Side-chain choices for a minibinder against an octopus UspA domain

The site on this octopus UspA domain-containing protein posed a problem of mixed chemistry. Aromatic and aliphatic side chains lay among serines and charged residues, so a binder had to cover nonpolar surface without leaving polar groups buried and unpaired. All structures and effects on binding described here were computed, and none was measured.

Target sequence: MAMTGEKRNVILAMDGSEHSNFALEFYKRNIYHPRDKVIAVHVPEYHKLQNSPSVITADADNLSEVFKEESGRIQKNVDTIKKRLDDAGLPDAEVKIIAGKPGEAIVHASQEEQAHLIVTGTRGLGTIRRTLVGSVSDYVLHHANVPVLICRHKSH

Starting 66-residue minibinder: NSLEELRENLREFLKISPDEGKRLFKQIRNPEIMEVLIDVMYELSPEIGEEMREYAERAREKRRRQ

Backbone model:
Amino acid sequence: MAMTGEKRNVILAMDGSEHSNFALEFYKRNIYHPRDKVIAVHVPEYHKLQNSPSVITADADNLSEVFKEESGRIQKNVDTIKKRLDDAGLPDAEVKIIAGKPGEAIVHASQEEQAHLIVTGTRGLGTIRRTLVGSVSDYVLHHANVPVLICRHKSH
Amino acid sequence: NSLEELRENLREFLKISPDEGKRLFKQIRNPEIMEVLIDVMYELSPEIGEEMREYAERAREKRRRQ
Repeated sequence: MAMTGEKRNVILAMDGSEHSNFALEFYKRNIYHPRDKVIAVHVPEYHKLQNSPSVITADADNLSEVFKEESGRIQKNVDTIKKRLDDAGLPDAEVKIIAGKPGEAIVHASQEEQAHLIVTGTRGLGTIRRTLVGSVSDYVLHHANVPVLICRHKSH
Repeated sequence: NSLEELRENLREFLKISPDEGKRLFKQIRNPEIMEVLIDVMYELSPEIGEEMREYAERAREKRRRQ
């Protein structure tokens, strides 16, 4: 069959949350094919650098500490994502860190990687508690040119 | 030394988040810290580091004429 011989490029939107982990596990258990090329996309949040003017007024010591804290937080998220990929049986999945607005970054990555599928959770990507689909997942659904699997988190 | 510690931590940050270098370039005012940023950006991408150096020189010239 053409499907069994055809390689698929799959984008997994991952933020280290329970929502994105549920999406990963659902994809691996129910959708995954051994010929899939899996690319996990992480779009970091830069809380202190984006939401504070302290960069303009900081001295070298204060600014150094901000970078150390931001790097550490981002690296912890990346390490969590890598461990979850390993535990799910995808140790060779590529992890890409992309700056910018999460929905736009995910759609752009899907175009660059010629993705056949985007997998995302419902609330782990900047989710507003009052909606069934988070703003990031909603953006991806409306702007992607390929199938989007949105995995609604239930209980584990 | 505080500038050397800054250089190391900035290097590690920009390895993870290279796109943030341009935003920092627009916001930093301290010349010593700006030099560290340009050096680190040059290490990561000589093309981007050179562009930043040229832009900073033009901005200094514009301020001197005002």

At the start, the binder's first helix ran along a target helix, with binder L6, L10 and F13 around target F67 and binder N9 hydrogen-bonded to target S64. Binder S17 and E20 met target Y46, while binder R29 and I33 reached target I56 and L63, respectively. A script chose the substitutions, and each step was made on, and compared with, the running best.

In step 1, L10->R/E12->K/F13->Y produced a large predicted loss. The variant could not be placed reliably, so its contacts were unknown. Binder L10 and F13 had both rested against target F67, whereas binder E12 had only grazed target S71. Adding a charge and a hydroxyl beside the target's ring may have been costly, but the individual effects could not be separated.

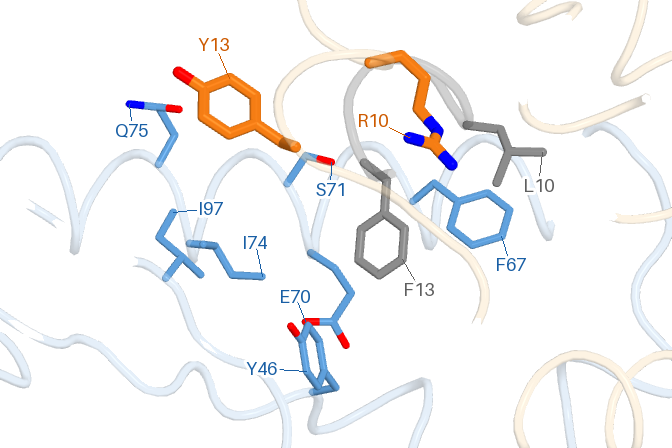
Binder L10->R and F13->Y, laid onto the earlier pose near target Y46, F67 and E70, with old side chains gray, new ones orange and target residues blue. Dashes in these pictures mark polar contacts in a single prediction; only those that persist from model to model count as bonds in the text.

Step 2, L6->S/N9->W, gave a far poorer predicted binder, again without a dependable pose. In the first helix, binder L6 had nestled among target A60, L63, S64 and F67, and binder N9 had bonded to target S64. Serine offers little nonpolar surface and tryptophan cannot reproduce an amide's hydrogen bonding, so either could have contributed.

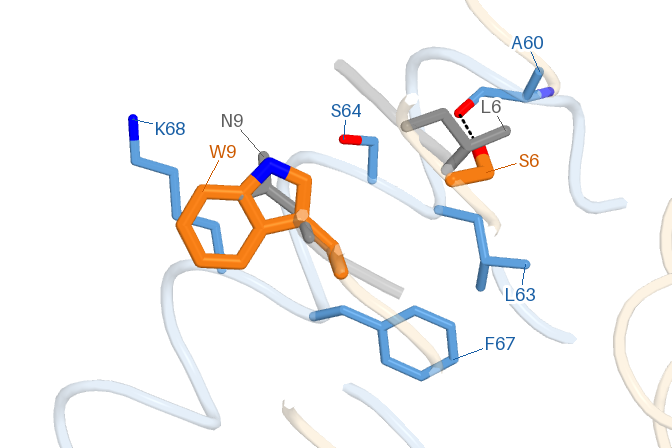
Binder L6->S and N9->W beside target A60, L63, S64 and F67.

Step 3 introduced E20->K/R23->Y in the second helix and was expected to enhance affinity. Binder K20 lay against target Y46, as the glutamate had. Binder R23 had merely brushed target Q50, but the tyrosine leaned on target L49 and hydrogen-bonded to its backbone, a plausible use of both ring and hydroxyl. Binder I16 also reached target I97, while binder N9 lost its bond to the target S64 backbone. The pair was carried forward.

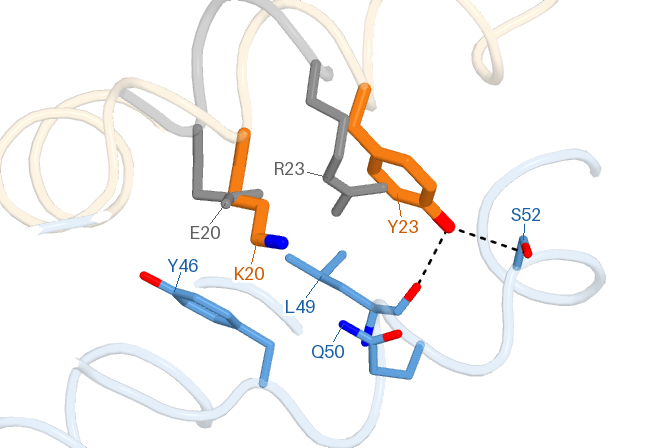
Binder E20->K and R23->Y with target Y46, L49 and Q50.

With E8->K/K20->Y in step 4, predicted binding improved. Binder position 8 stayed clear of the target before and after. Where binder K20 had met only target Y46, the tyrosine spanned target Y46, L49 and A99, suggesting that a broad ring suited this largely nonpolar patch. Binder N9 also regained its backbone bond, and a like-charge pairing of binder E5 with target D61 disappeared. This became the running best, although the ring's share of the gain was not isolated.

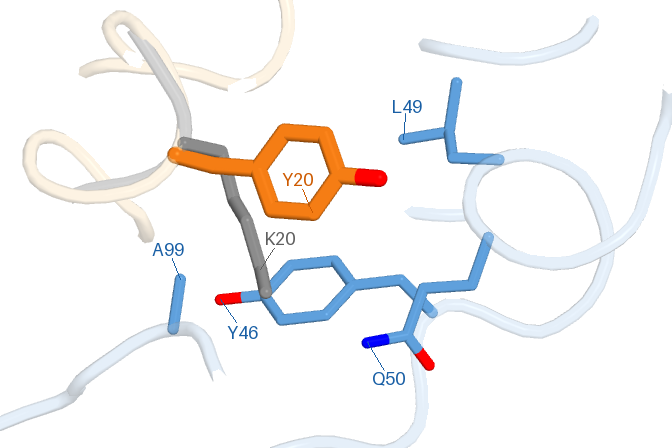
Binder K20->Y near target Y46, L49 and A99, with the old binder laid onto the new pose.

The substitutions of step 5, D19->S/Q27->M/K62->R, were predicted to be neutral. In the second helix, binder S19 preserved the aspartate's hydrogen bond to the target A99 backbone, though not its packing, and binder M27 lay against target V55 much as glutamine had. Binder position 62 remained off the interface. The running best stood.

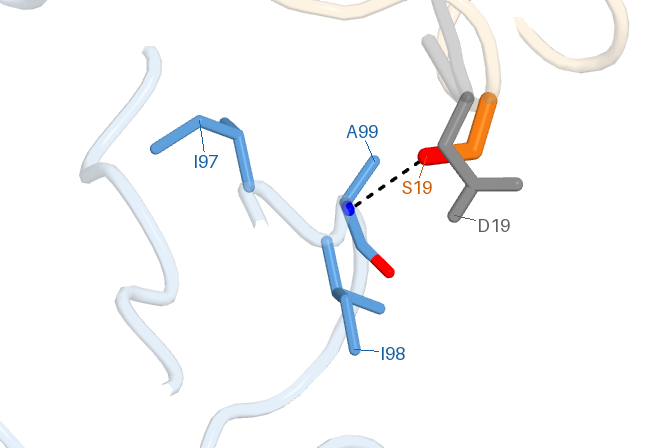
Binder D19->S beside target I97, I98 and A99.

Step 6, F13->M/R29->K, was expected to reduce affinity sharply. Binder M13 still touched target Y46, L49 and F67, but lost target E70 and exchanged a backbone hydrogen bond with target S71 for one with target Y46. In a binder loop, K29 gave up the arginine's contact with target I56, and binder D19 no longer rested on target A99. A flexible methionine may have fitted less well, but the shorter reach of lysine was another candidate.

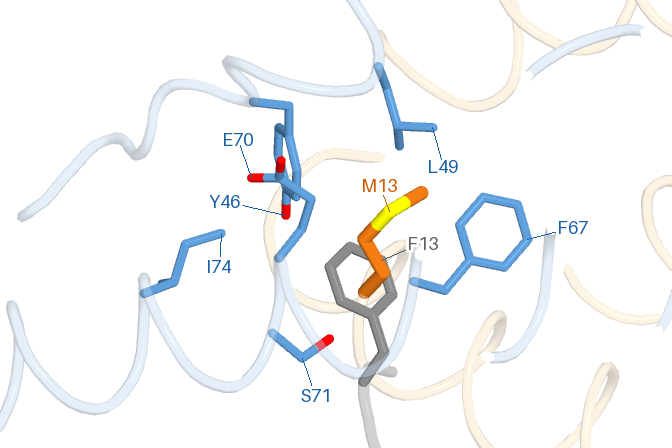
Binder F13->M among target Y46, L49, F67, E70 and S71.

For step 7, Y23->W/L24->V/Q27->N, the result was a predicted loss. Binder Y23, which by then sat against target A99, gave way to a tryptophan with no lasting contact. Binder V24 still reached target F67, but binder N27 only skimmed target V55 and I56, and binder D19 lost its packing on target A99. The second helix appeared to cover less of the target overall.

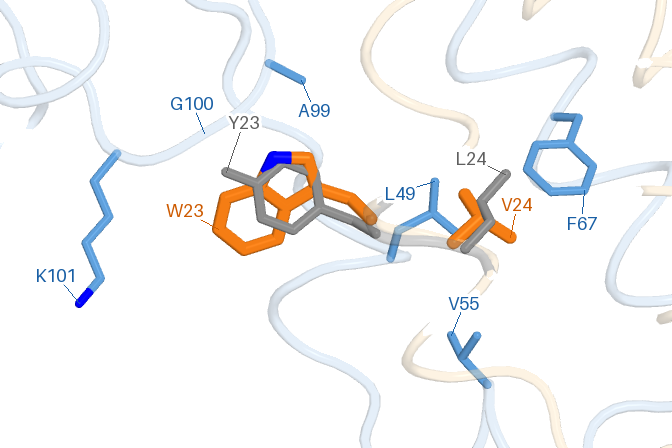
Binder Y23->W and L24->V near target V55, F67 and A99.

Step 8 combined N9->G/L10->W/F13->L and left predicted binding essentially unchanged. Binder G9 lost the hydrogen bonds to target S64, binder W10 stayed on target F67, and binder L13 kept target F67 and E70 but not Y46 or L49. Meanwhile, binder S17 moved from target Y46 to bond with the target I97 backbone, and binder Y20 bonded to target E70. These new interactions may have offset the losses. The variant was not kept.

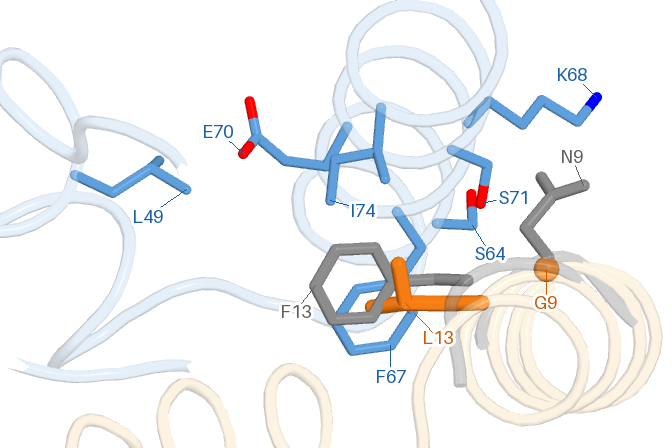
Binder N9->G and F13->L along target S64, F67, E70 and S71.

In step 9, E5->V/L10->V yielded a poorer predicted binder. The backbone hydrogen bond between binder position 5 and target S64 faded to a glancing contact, while binder V10 still met target F67. Valine branches close to the backbone and is a weak helix former, so introducing it twice may have unsettled the first helix.

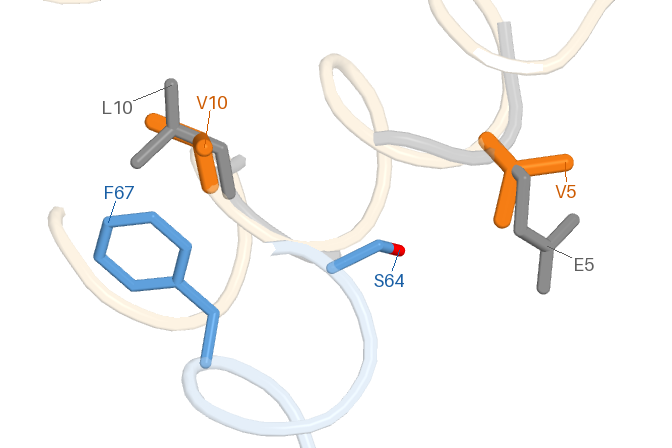
Binder E5->V and L10->V with target S64 and F67.

Step 10, D19->S/F25->A/Q27->M, brought neither a predicted gain nor a loss, and was set aside. Binder S19 again bonded to the target A99 backbone, and binder M27 lay on target V55. Binder position 25 was away from the target as either phenylalanine or alanine. Binder I16 let go of target Q75 at no evident net cost.

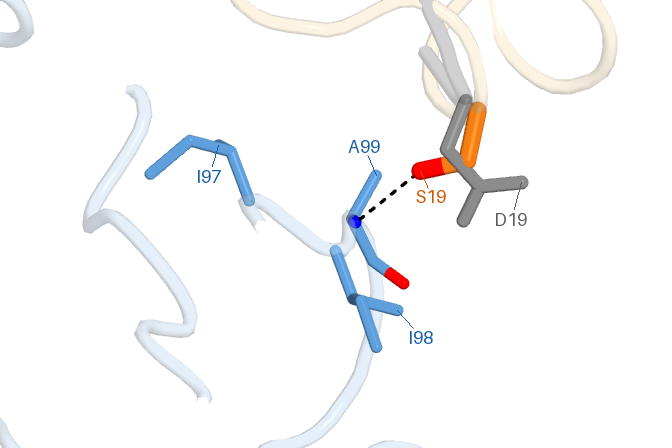
Binder D19->S next to target I98 and A99.

S2->N/F13->Y, in step 11, was predicted to be strongly deleterious. Near the binder's N terminus, N2 lost the serine's hydrogen bond to target D61. Binder Y13 retained target F67 and E70 but shifted from target Y46 and L49 toward I74. Tyrosine here had now featured in two large losses, suggesting that its hydroxyl was hard to accommodate, though it was never tested alone.

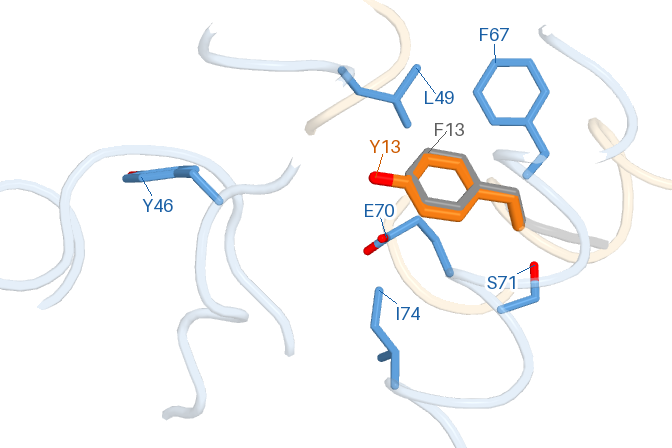
Binder F13->Y among target Y46, L49, F67, E70 and I74.

After L6->F/Q27->L/I28->M in step 12, predicted binding was greatly reduced. Binder F6 had the same target neighbors as the leucine, binder L27 made only faint contact with target V55 and I56, and binder M28 gained target L63. However, binder S2 lost its bond to target D61, and binder N9 its bond to the target S64 backbone. The bulkier ring may have wedged the first helix away from these partners.

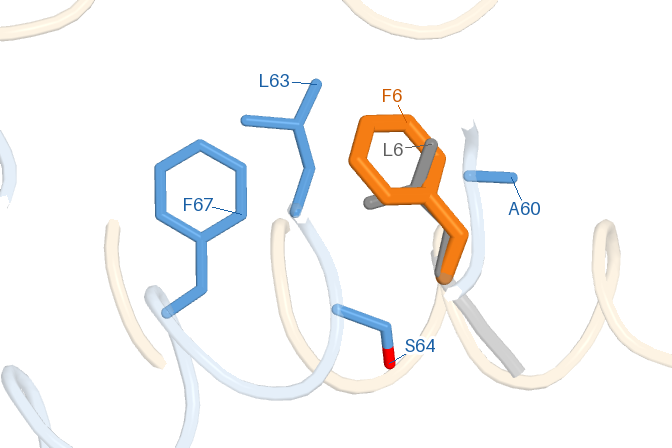
Binder L6->F against target A60, L63, S64 and F67.

Step 13, D19->S/Q27->M/R63->Y, gave a better predicted binder and became the running best. Binder S19 and M27 engaged target A99 and V55 as in steps 5 and 10, and binder Y23 gained contact with target G100. Those earlier neutral results pointed toward R63->Y as the difference, yet neither arginine nor tyrosine at that position, in the binder's fourth helix, held any contact with the target. The contacts did not readily explain the gain.

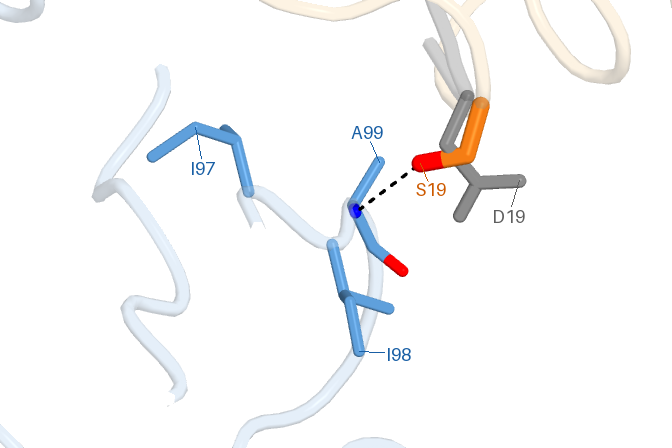
Binder D19->S alongside target I97, I98 and A99.

Step 14, L3->K/N9->Q, was expected to reduce affinity. Binder position 3 stayed at the fringe, near target A60. Binder Q9 still lay against target S64 and K68 but no longer hydrogen-bonded to S64, and binder L6 took over a backbone bond to that serine from binder E5. The longer side chain may have misplaced its amide, with no compensation like that seen in step 8.

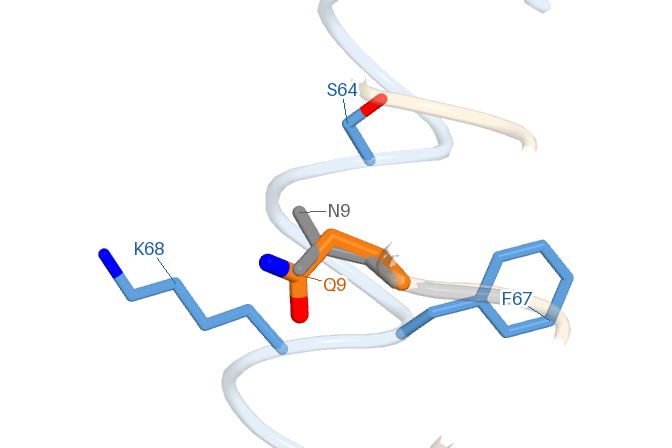
Binder N9->Q near target S64, F67 and K68.

Predicted binding fell with step 15, L10->Y/K22->L. Binder Y10 remained on target F67, and binder L22 lost the lysine's light touch on target A99. Binder F13 slid from target Y46 and L49 toward S71 and I74, while binder N9 lost its bond to the target S64 backbone. This rearrangement may have mattered, but bulk alone was an unlikely cause, since tryptophan at position 10 had been part of a neutral variant.

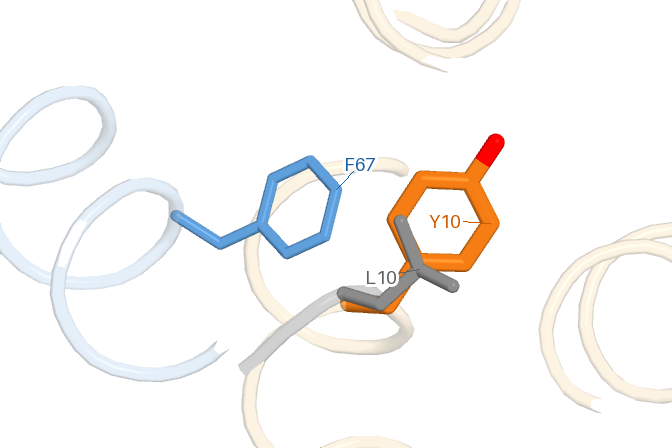
Binder L10->Y beside target F67.

In step 16, L10->A/I28->R was predicted to be neutral and was not adopted. Even alanine at binder position 10 touched target F67, and binder L37 now reached that ring too, perhaps making up for the smaller side chain. Binder I28 had rested on target L63, but the arginine did not, and binder I33 also left it. Those loop-side contacts seemed dispensable in this combination.

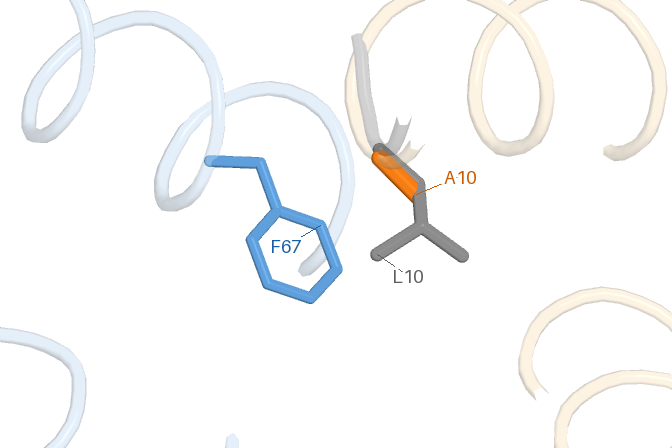
Binder L10->A beside target F67.

Step 17, S17->K/Y20->E, led to a large predicted loss. Binder K17, in the loop after the first helix, abandoned the serine's hydrogen bond and packing with target Y46 and lay against target I74. Binder E20 only grazed target Y46 and L49, which the tyrosine had covered along with A99. Binder F13 also left target Y46, and binder S19 lost its bond to target A99. The two charged residues probably left this patch poorly covered.

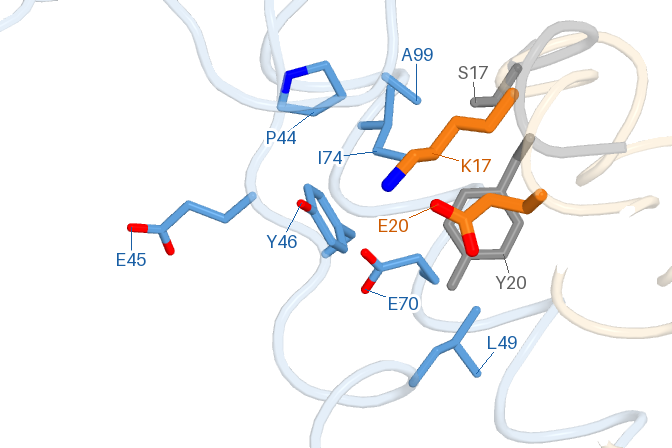
Binder S17->K and Y20->E near target Y46, L49, I74 and A99.

Step 18, L6->P/N9->V, made a much poorer predicted binder. Binder P6 retained only target A60 from the leucine's neighbors. Binder V9 touched target S64, F67 and K68, but its side chain could not hydrogen-bond. The bonds from binder S2 to target D61 and from binder E5 to target S64 also vanished, consistent with proline distorting the start of the helix.

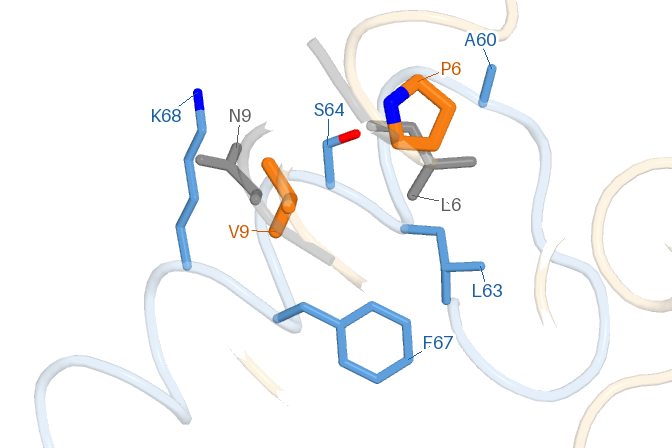
Binder L6->P and N9->V with target A60, L63, S64, F67 and K68.

The best design overall came from step 13 and carried E8->K/D19->S/E20->Y/R23->Y/Q27->M/R63->Y relative to the start. It was a far better predicted binder than the starting design, with a confidently modelled interface.

Final sequence: NSLEELRKNLREFLKISPSYGKYLFKMIRNPEIMEVLIDVMYELSPEIGEEMREYAERAREKYRRQ

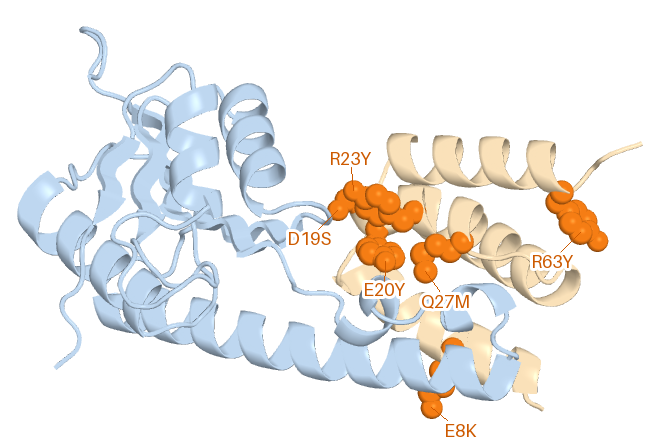
The whole final complex, with the target pale blue, the binder pale orange and side chains that differ from the start as orange spheres.

Taken together, the predictions favored nonpolar coverage of two neighboring target regions, edged by short polar side chains. Around target L63 and F67, they favored leucine at binder position 6, where serine, phenylalanine and proline each accompanied a large loss. Phenylalanine was the best-supported choice at binder position 13, with leucine tolerated in one combination. Binder position 10 showed no simple size rule, and leucine remained a sound default. Around target Y46, L49, A99 and G100, the predictions favored tyrosines at binder positions 20 and 23.

At the edges, they favored binder S2 for target D61, binder N9 for target S64 and binder S17 for target Y46, with serine or aspartate at binder position 19 for the target A99 backbone. Because substitutions always came in groups, these preferences were inferences. The changes that the predictions argued most against were tyrosine or methionine at binder position 13, charges at binder positions 17 and 20 together, and proline or paired valines in the first helix.